Side-chain swaps in a minibinder for a bacterial DUF4258 protein

The target is a bacterial DUF4258 domain-containing protein: MNNSEKDSILFEIITPLGFVVRTTVGYWNIISTVKHPIMQNRLEDVMQTLMSPDEIRVSKNDEKVFLFYRADGNKRWVCAVSKKLEIDGFLITAYRTSAIKEGILLWQK

The starting binder, 82 residues long: ESEFEKFLEKALKKFIKKEFDEAEKNNEKFTFSAFEKLIYKFLKILDAFEALTGYDDDEELEAELLSLFFEFFYKFYKKSKQ

The predicted pose of the binder on its target:
Amino acid sequence: MNNSEKDSILFEIITPLGFVVRTTVGYWNIISTVKHPIMQNRLEDVMQTLMSPDEIRVSKNDEKVFLFYRADGNKRWVCAVSKKLEIDGFLITAYRTSAIKEGILLWQK
Amino acid sequence: ESEFEKFLEKALKKFIKKEFDEAEKNNEKFTFSAFEKLIYKFLKILDAFEALTGYDDDEELEAELLSLFFEFFYKFYKKSKQ
């Protein structure tokens, strides 16, 4: 994969909060290979989590950081974490978790 | 937050600022590719540190530290959109 393919926008998703979250092919590759390899085959789950979450929480440590949770089986969730900078949203990381532990509830389906 | 987490955050802020200042000094343009290379380098260093010390991976800390990269990057991202 050449550098221009790495810089390609992989997705841009409008969230229920009204802002768009985006990432590139290169950034997703880094997150899904270096930090969370179990997520390699779960890109569609991440996109659905941003577009149609079960709930959204705001980080206690940073009001610009949002945690999007969507159920993924019994007592399991996909979490997509984004940062909103002015009007632009960026995917920070994504993982699968057994608990919704962090943040203050902001939005619920 | 533990004292260790506060130390890591402070060290990361210094690292990011240094890389940013060097790029500006050299008249480099920050692209997604340049930003992603910095993230990759940081994550590899963090993984090595965790392996040596036994520090457990923490998604909350991960998000906090990665969030700092986007704070600095956004300054360049805005300029590229104007």
């Amino acid at each position: 994969m050449n550098n221009s393919e790495k810089d390609s926008i992989l997705f841009e998703i409008i969230t229920p909060l009204g802002f768009v979250v985006r990432t590139t092919v290169g950034y997703w590759n880094i997150i899904s290979t270096v930090k969370h390899p179990i997520m390699q085959n779960r890109l569609e789950d991440v996109m659905q989590t941003l577009m149609s979450p079960d709930e959204i929480r705001v980080s206690k440590n940073d009001e610009k950081v949002f945690l999007f949770y969507r159920a993924d089986g019994n007592k399991r969730w996909v979490c997509a974490v984004s940062k909103k900078l002015e009007i632009d949203g960026f995917l920070i990381t994504a993982y699968r978790t057994s608990a919704i532990k962090e943040g203050i509830l902001l939005w619920q389906k | 937050e533990s004292e260790f987490e506060k130390f890591l955050e402070k060290a990361l802020k210094k690292f990011i600022k240094k890389e940013f200042d060097e790029a500006e000094k050299n008249n480099e343009k920050f692209t997604f590719s340049a930003f992603e290379k910095l993230i990759y380098k940081f994550l590899k260093i963090l993984d090595a540190f965790e392996a040596l010390t036994g520090y457990d991976d923490d998604e909350e800390l991960e998000a906090e530290l990665l969030s700092l990269f986007f704070e600095f990057f956004y300054k360049f991202y805005k300029k590229s959109k104007q």

All structures and binding changes here are computed predictions, and none has been measured.

The first mutant, I39L with Y74E, shows a large predicted loss in affinity. The binder's Y74 lies against target L85, E86, D88 and F90, hydrogen-bonding to D88 and the L85 backbone. Glutamate keeps only the L85 contact and puts negative charge beside target E86, a plausible cost. Binder L39 still meets target Y27 and adds I30, but its share cannot be separated out.

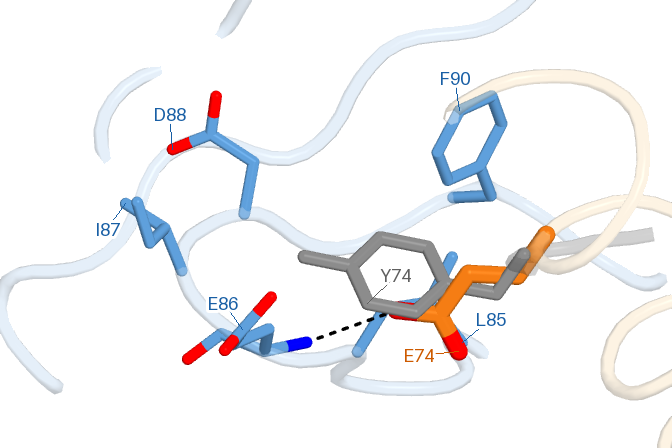
Y74E beside target L85, E86, D88 and F90, with the old side chain gray, the new one orange and target residues blue. In every panel, a dashed line is a polar contact in that particular model; only those that persist from model to model count as bonds in the text.

Relative to the running best, still the starting design, F32I, E62Q and E64S make a poorer binder in the model. Binder I32 only grazes target D7 and T24, where the phenylalanine rested. Q62 keeps target K35 but gives up the hydrogen bonds to H36 and T93, and S64 lets go of target N61. All three swaps thin the interface, so none can be singled out.

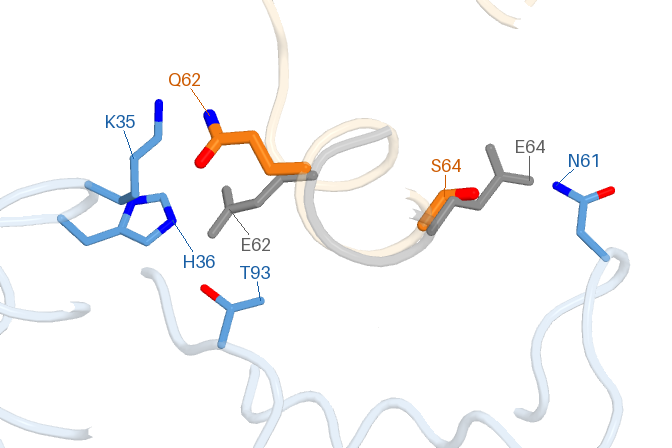
E62Q and E64S with target K35, H36, N61 and T93.

With F35Y, E64R and E71R, predicted binding is weaker. The clearest suspect is binder position 71, where a salt bridge to target K83 becomes a meeting of two positive charges. R64 still touches target N61 without hydrogen-bonding to it, and binder position 35 stays clear of the target with either ring.

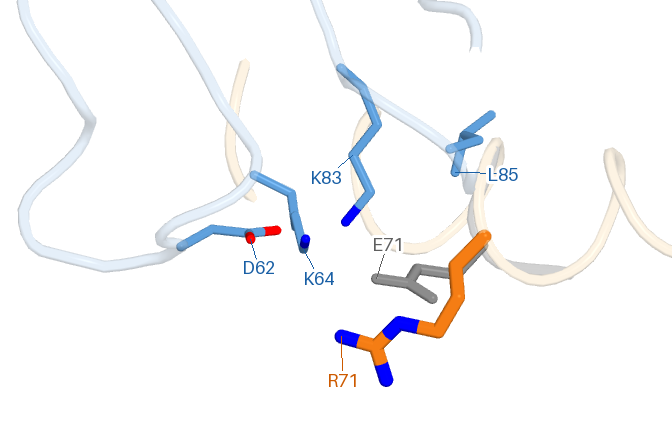
E71R among target D62, K64, K83 and L85.

With F32Y, E59N and E71D, the binder is expected to bind more tightly, and this mutant becomes the running best. Each swap keeps its main partners: binder Y32 sits on target D7 and T24, N59 on target Y95, and D71 pairs with target K83. Nearby, binder F35 now meets target Y27, and binder S67 trades its hydrogen bonds for one from its backbone to K83. These small adjustments do not reveal which swap helps.

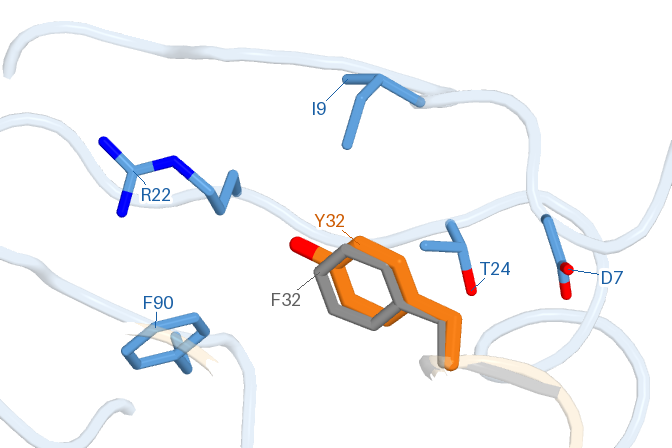
F32Y with target D7, I9, R22, T24 and F90.

Adding F35L and E36D helps predicted binding, and both are carried into the new running best. The shorter D36 gives up target T24 and G26 but stays against Y27 and I30, keeping its hydrogen bond to the Y27 backbone. Binder L35 withdraws from the target, while binder S33 gains a hydrogen bond to target D7. Perhaps the smaller side chains let the second helix settle better, though the contacts offer no clear explanation.

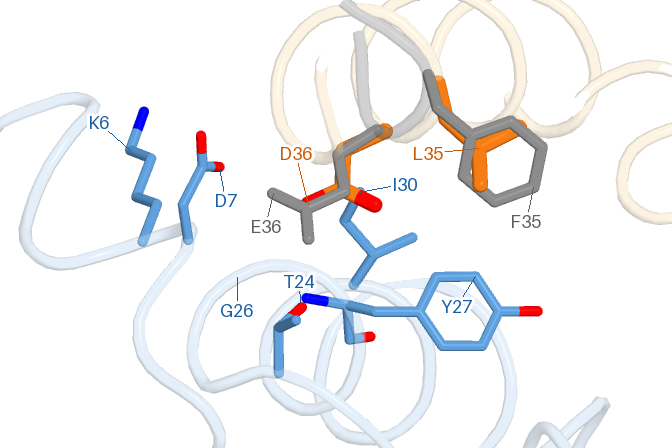
E36D and F35L near target D7, T24, G26, Y27 and I30.

With E5S, A63V and Y74E introduced, the computed affinity falls. Binder position 5 is away from the interface, and V63 touches target V81 just as alanine did. That leaves E74 as the likeliest cause: it again loses the tyrosine's hydrogen bonds and its contact with target F90, and sits near the negative E86.

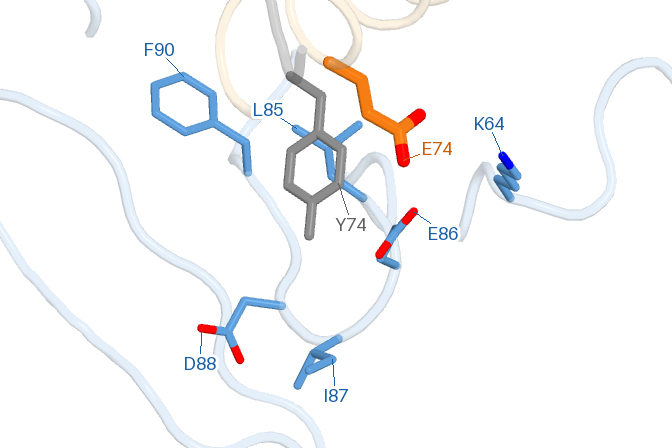
Y74E with target L85, E86, D88 and F90.

The mutant carrying I39L and K75E has a large predicted loss in affinity, which the contacts do little to explain. Binder L39 meets target Y27 as isoleucine did, and position 75 has no lasting partner before or after. The leucine's different branching might disturb how the helix sits, or the charge reversal might be unwelcome near the target's acidic E86 and D88.

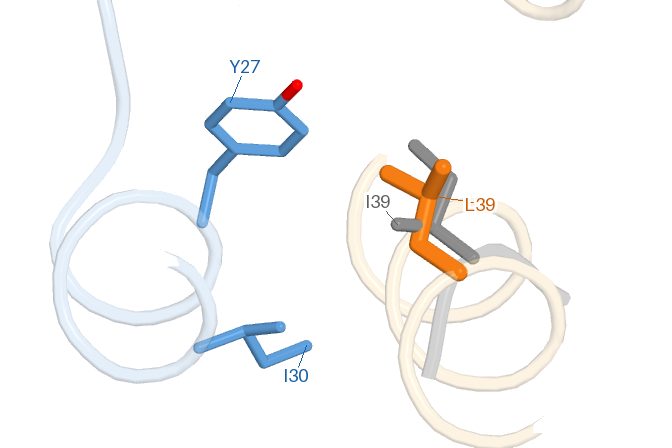
I39L next to target Y27 and I30.

Y32D with D36T makes a much poorer binder than the running best in the model. The binder's Y32 spreads across target D7, I9 and T24, whereas aspartate reaches only D7 and confronts it with another negative charge. T36 keeps target I30 but loses Y27, including the hydrogen bond to its backbone. Together they probably loosen this end of the second helix.

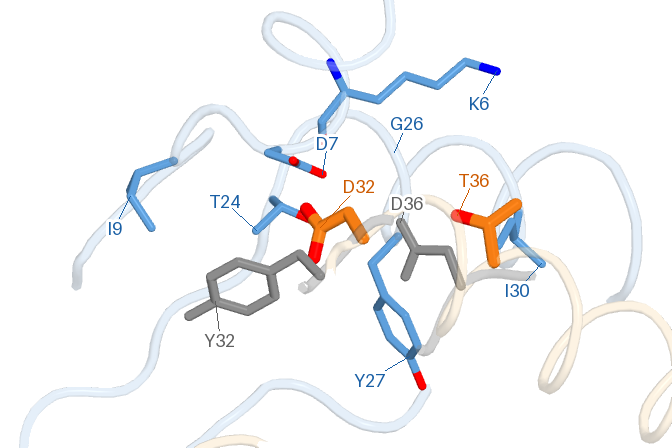
Y32D and D36T with target D7, I9, T24, Y27 and I30.

D57W, E62I and D71N come out about equivalent to the running best in predicted binding, and are not kept. Binder W57 loses the salt bridge to target K35, although binder D47 forms one instead. I62 touches K35 without the glutamate's hydrogen bonds to target H36 and T93, and N71 holds target K83 by a hydrogen bond in place of a salt bridge. These charged contacts appear replaceable, at least in this combination.

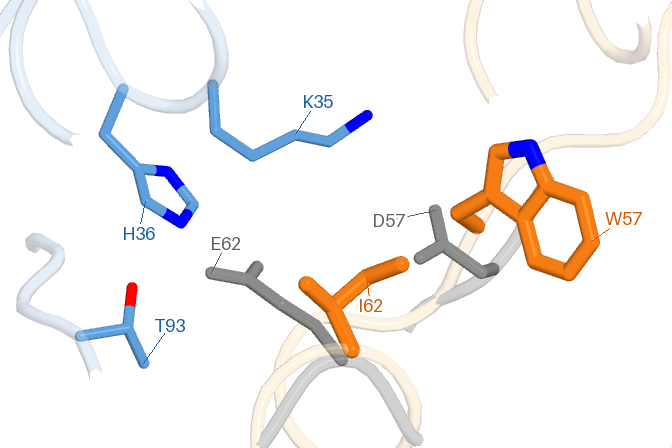
E62I and D57W by target K35, H36 and T93.

With L46Q, E60F and Y77P, the binder is expected to bind far less tightly. Binder Q46 gains a hydrogen bond to target K35, and F60 replaces an acid near target E102 with a ring against L67 and E102. But P77 abandons the tyrosine's contacts with target D88 and F90, and binder Y74 loses its hydrogen bond to the L85 backbone. Proline lacks the amide hydrogen a helix needs, so distortion of the third helix is a likely cause.

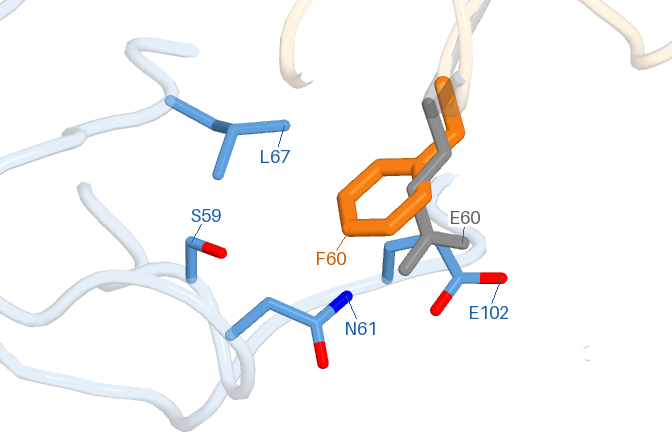
E60F with target S59, N61, L67 and E102.

The combination of Y40R, E62N and A63R badly hurts predicted binding. Binder R40 leaves the nonpolar patch of target I30 and V34 and lands near the positive K6, while N62 detaches from the target. R63 gains a salt bridge to target E102, but its bulk may shift the binder, since binder D36 also comes away from target Y27.

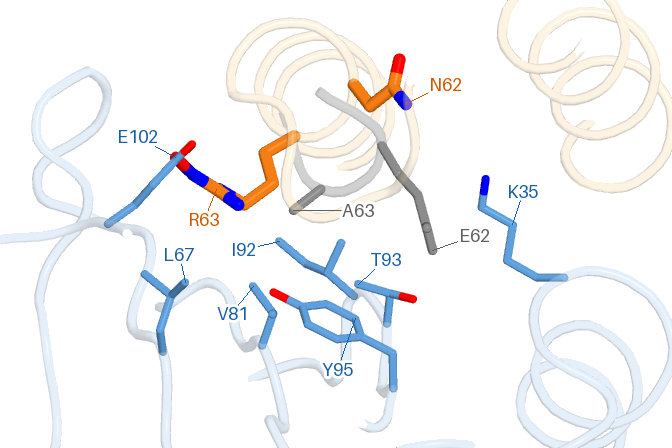
A63R and E62N among target K35, L67, V81, T93 and E102.

With E5S and Y77K, the modelled affinity drops. Binder position 5 again touches nothing on the target, which points toward position 77. Lysine might seem a good partner for target D88, yet it holds on to neither that residue nor F90. The tyrosine's flat ring probably suits this surface better than a flexible, charged chain.

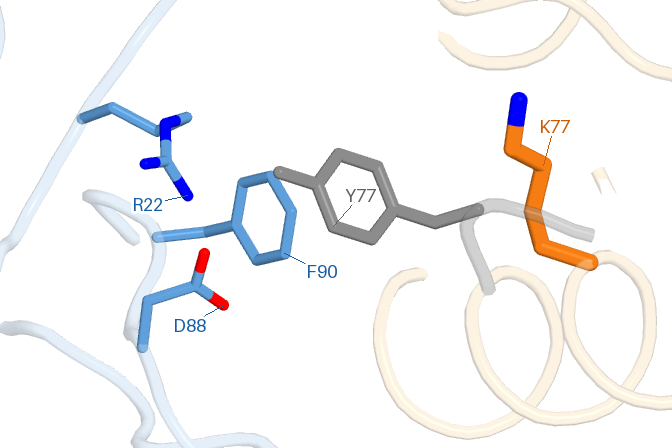
Y77K near target R22, D88 and F90.

Y74E paired with S80M gives a predicted loss in affinity. This time binder E74 finds a salt bridge to target K64 and a hydrogen bond to the E86 backbone, while position 80 stays off the interface. The new polar contacts apparently do not make up for the tyrosine's hold on target D88 and F90.

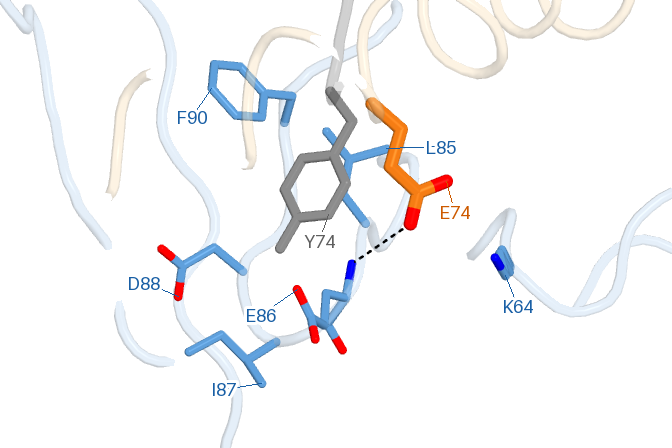
Y74E with target K64, L85, E86, D88 and F90.

Relative to the running best, D47K, F70Y and Y74N make a far poorer predicted binder. The binder's F70 nestles among target Y27, F90 and I92; tyrosine loses I92, perhaps because its hydroxyl fits poorly in so nonpolar a spot. Binder N74 retains only target L85, suggesting that even a neutral replacement lacks the ring's reach. Binder K47 adds a hydrogen bond to the target's V34 backbone, which does not rescue the mutant.

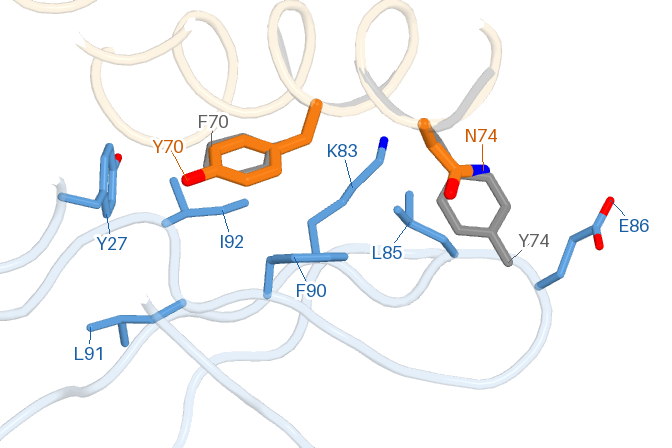
F70Y and Y74N with target Y27, L85, E86, F90 and I92.

With E62L, L66K and Y74D, predicted binding is far weaker. The model cannot place this binder reliably, so no new contacts can be read. In the running best, binder L66 lies at the edge of target Y27, I31 and I92, a largely nonpolar setting that should disfavor lysine, and D74 removes the ring near target F90. Either could contribute, as could losing binder E62.

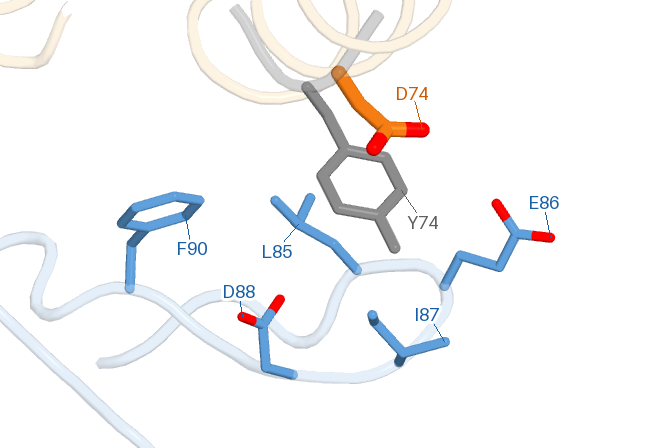
Y74D with target L85, E86, D88 and F90.

With Y40L and E60N, the binder is expected to bind about as tightly, and the running best stands. Binder L40 covers target I30 and V34 as tyrosine did, so this patch seems to need nonpolar bulk more than a ring. N60 touches target E102 without the glutamate's repulsion, but the pair brings no net gain.

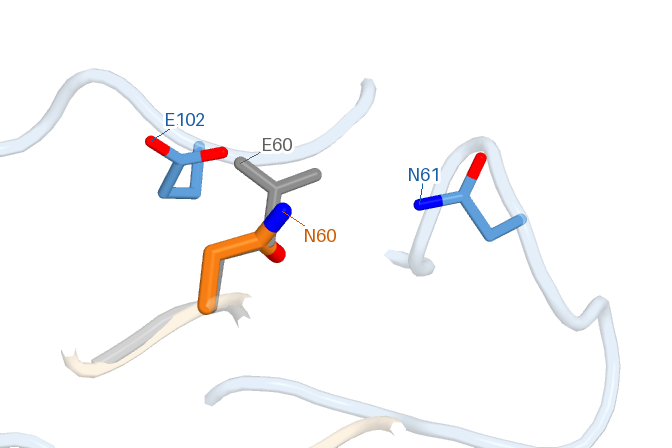
E60N beside target N61 and E102.

S33G together with I39L hurts predicted binding. Binder G33 keeps the backbone hydrogen bond to target D7 but loses the serine's own, and glycine tends to loosen a helix. L39 reaches target Y27 and I30, while binder D36 slips off Y27. Every mutant containing I39L fares worse, although the swap is never tested alone.

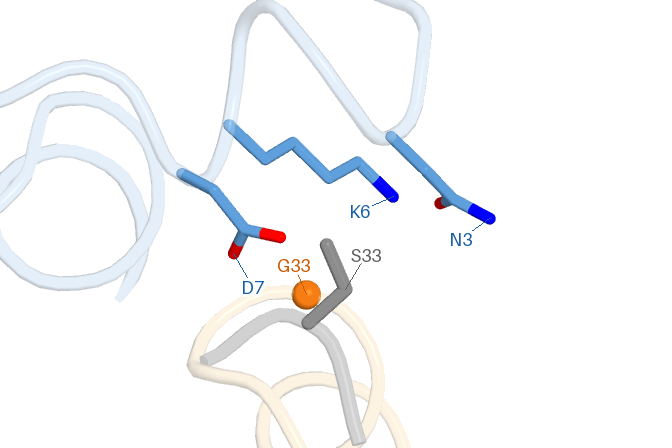
S33G with target N3, K6 and D7.

The best design overall carries F32Y, F35L, E36D, E59N and E71D. It is predicted to bind more tightly than the starting design, with a confidently modelled interface: ESEFEKFLEKALKKFIKKEFDEAEKNNEKFTYSALDKLIYKFLKILDAFEALTGYDDDNELEAELLSLFFDFFYKFYKKSKQ

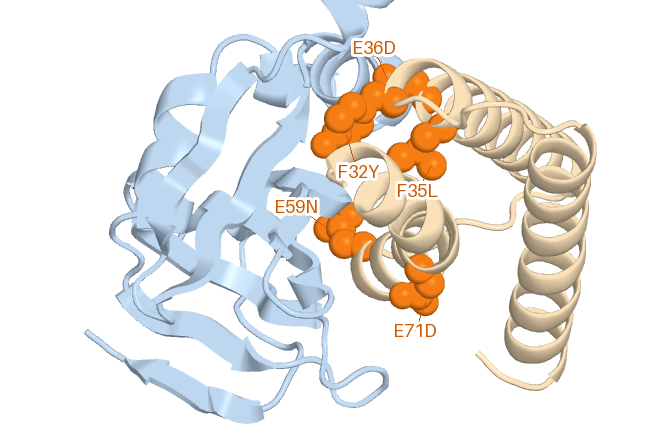
The final complex, with the target pale blue, the binder pale orange and side chains that differ from the start shown as orange spheres.

The predictions favor a binder that lays aromatic side chains from its third helix around target F90. The best-supported is binder Y74, which spans target L85 to F90 and hydrogen-bonds there; every mutant replacing it does worse. Binder F70 against target Y27, F90 and I92, and Y77 against target D88 and F90, also look worth keeping. On the second helix, the model favors an aromatic residue at 32 over target D7, I9 and T24, serine at 33 for D7, aspartate at 36 by the Y27 backbone, isoleucine at 39, and tyrosine or leucine at 40 on target I30 and V34.

The polar contacts seem more forgiving. Binder position 71 accepts aspartate or asparagine opposite target K83, and the acids at 57 and 62 can be replaced in at least one combination. The predictions argue against short or charged replacements for the aromatic residues, arginine facing target K83 or the I30 and V34 patch, and proline or glycine within the contacting helices. Because the swaps always come in groups, each of these preferences remains an inference.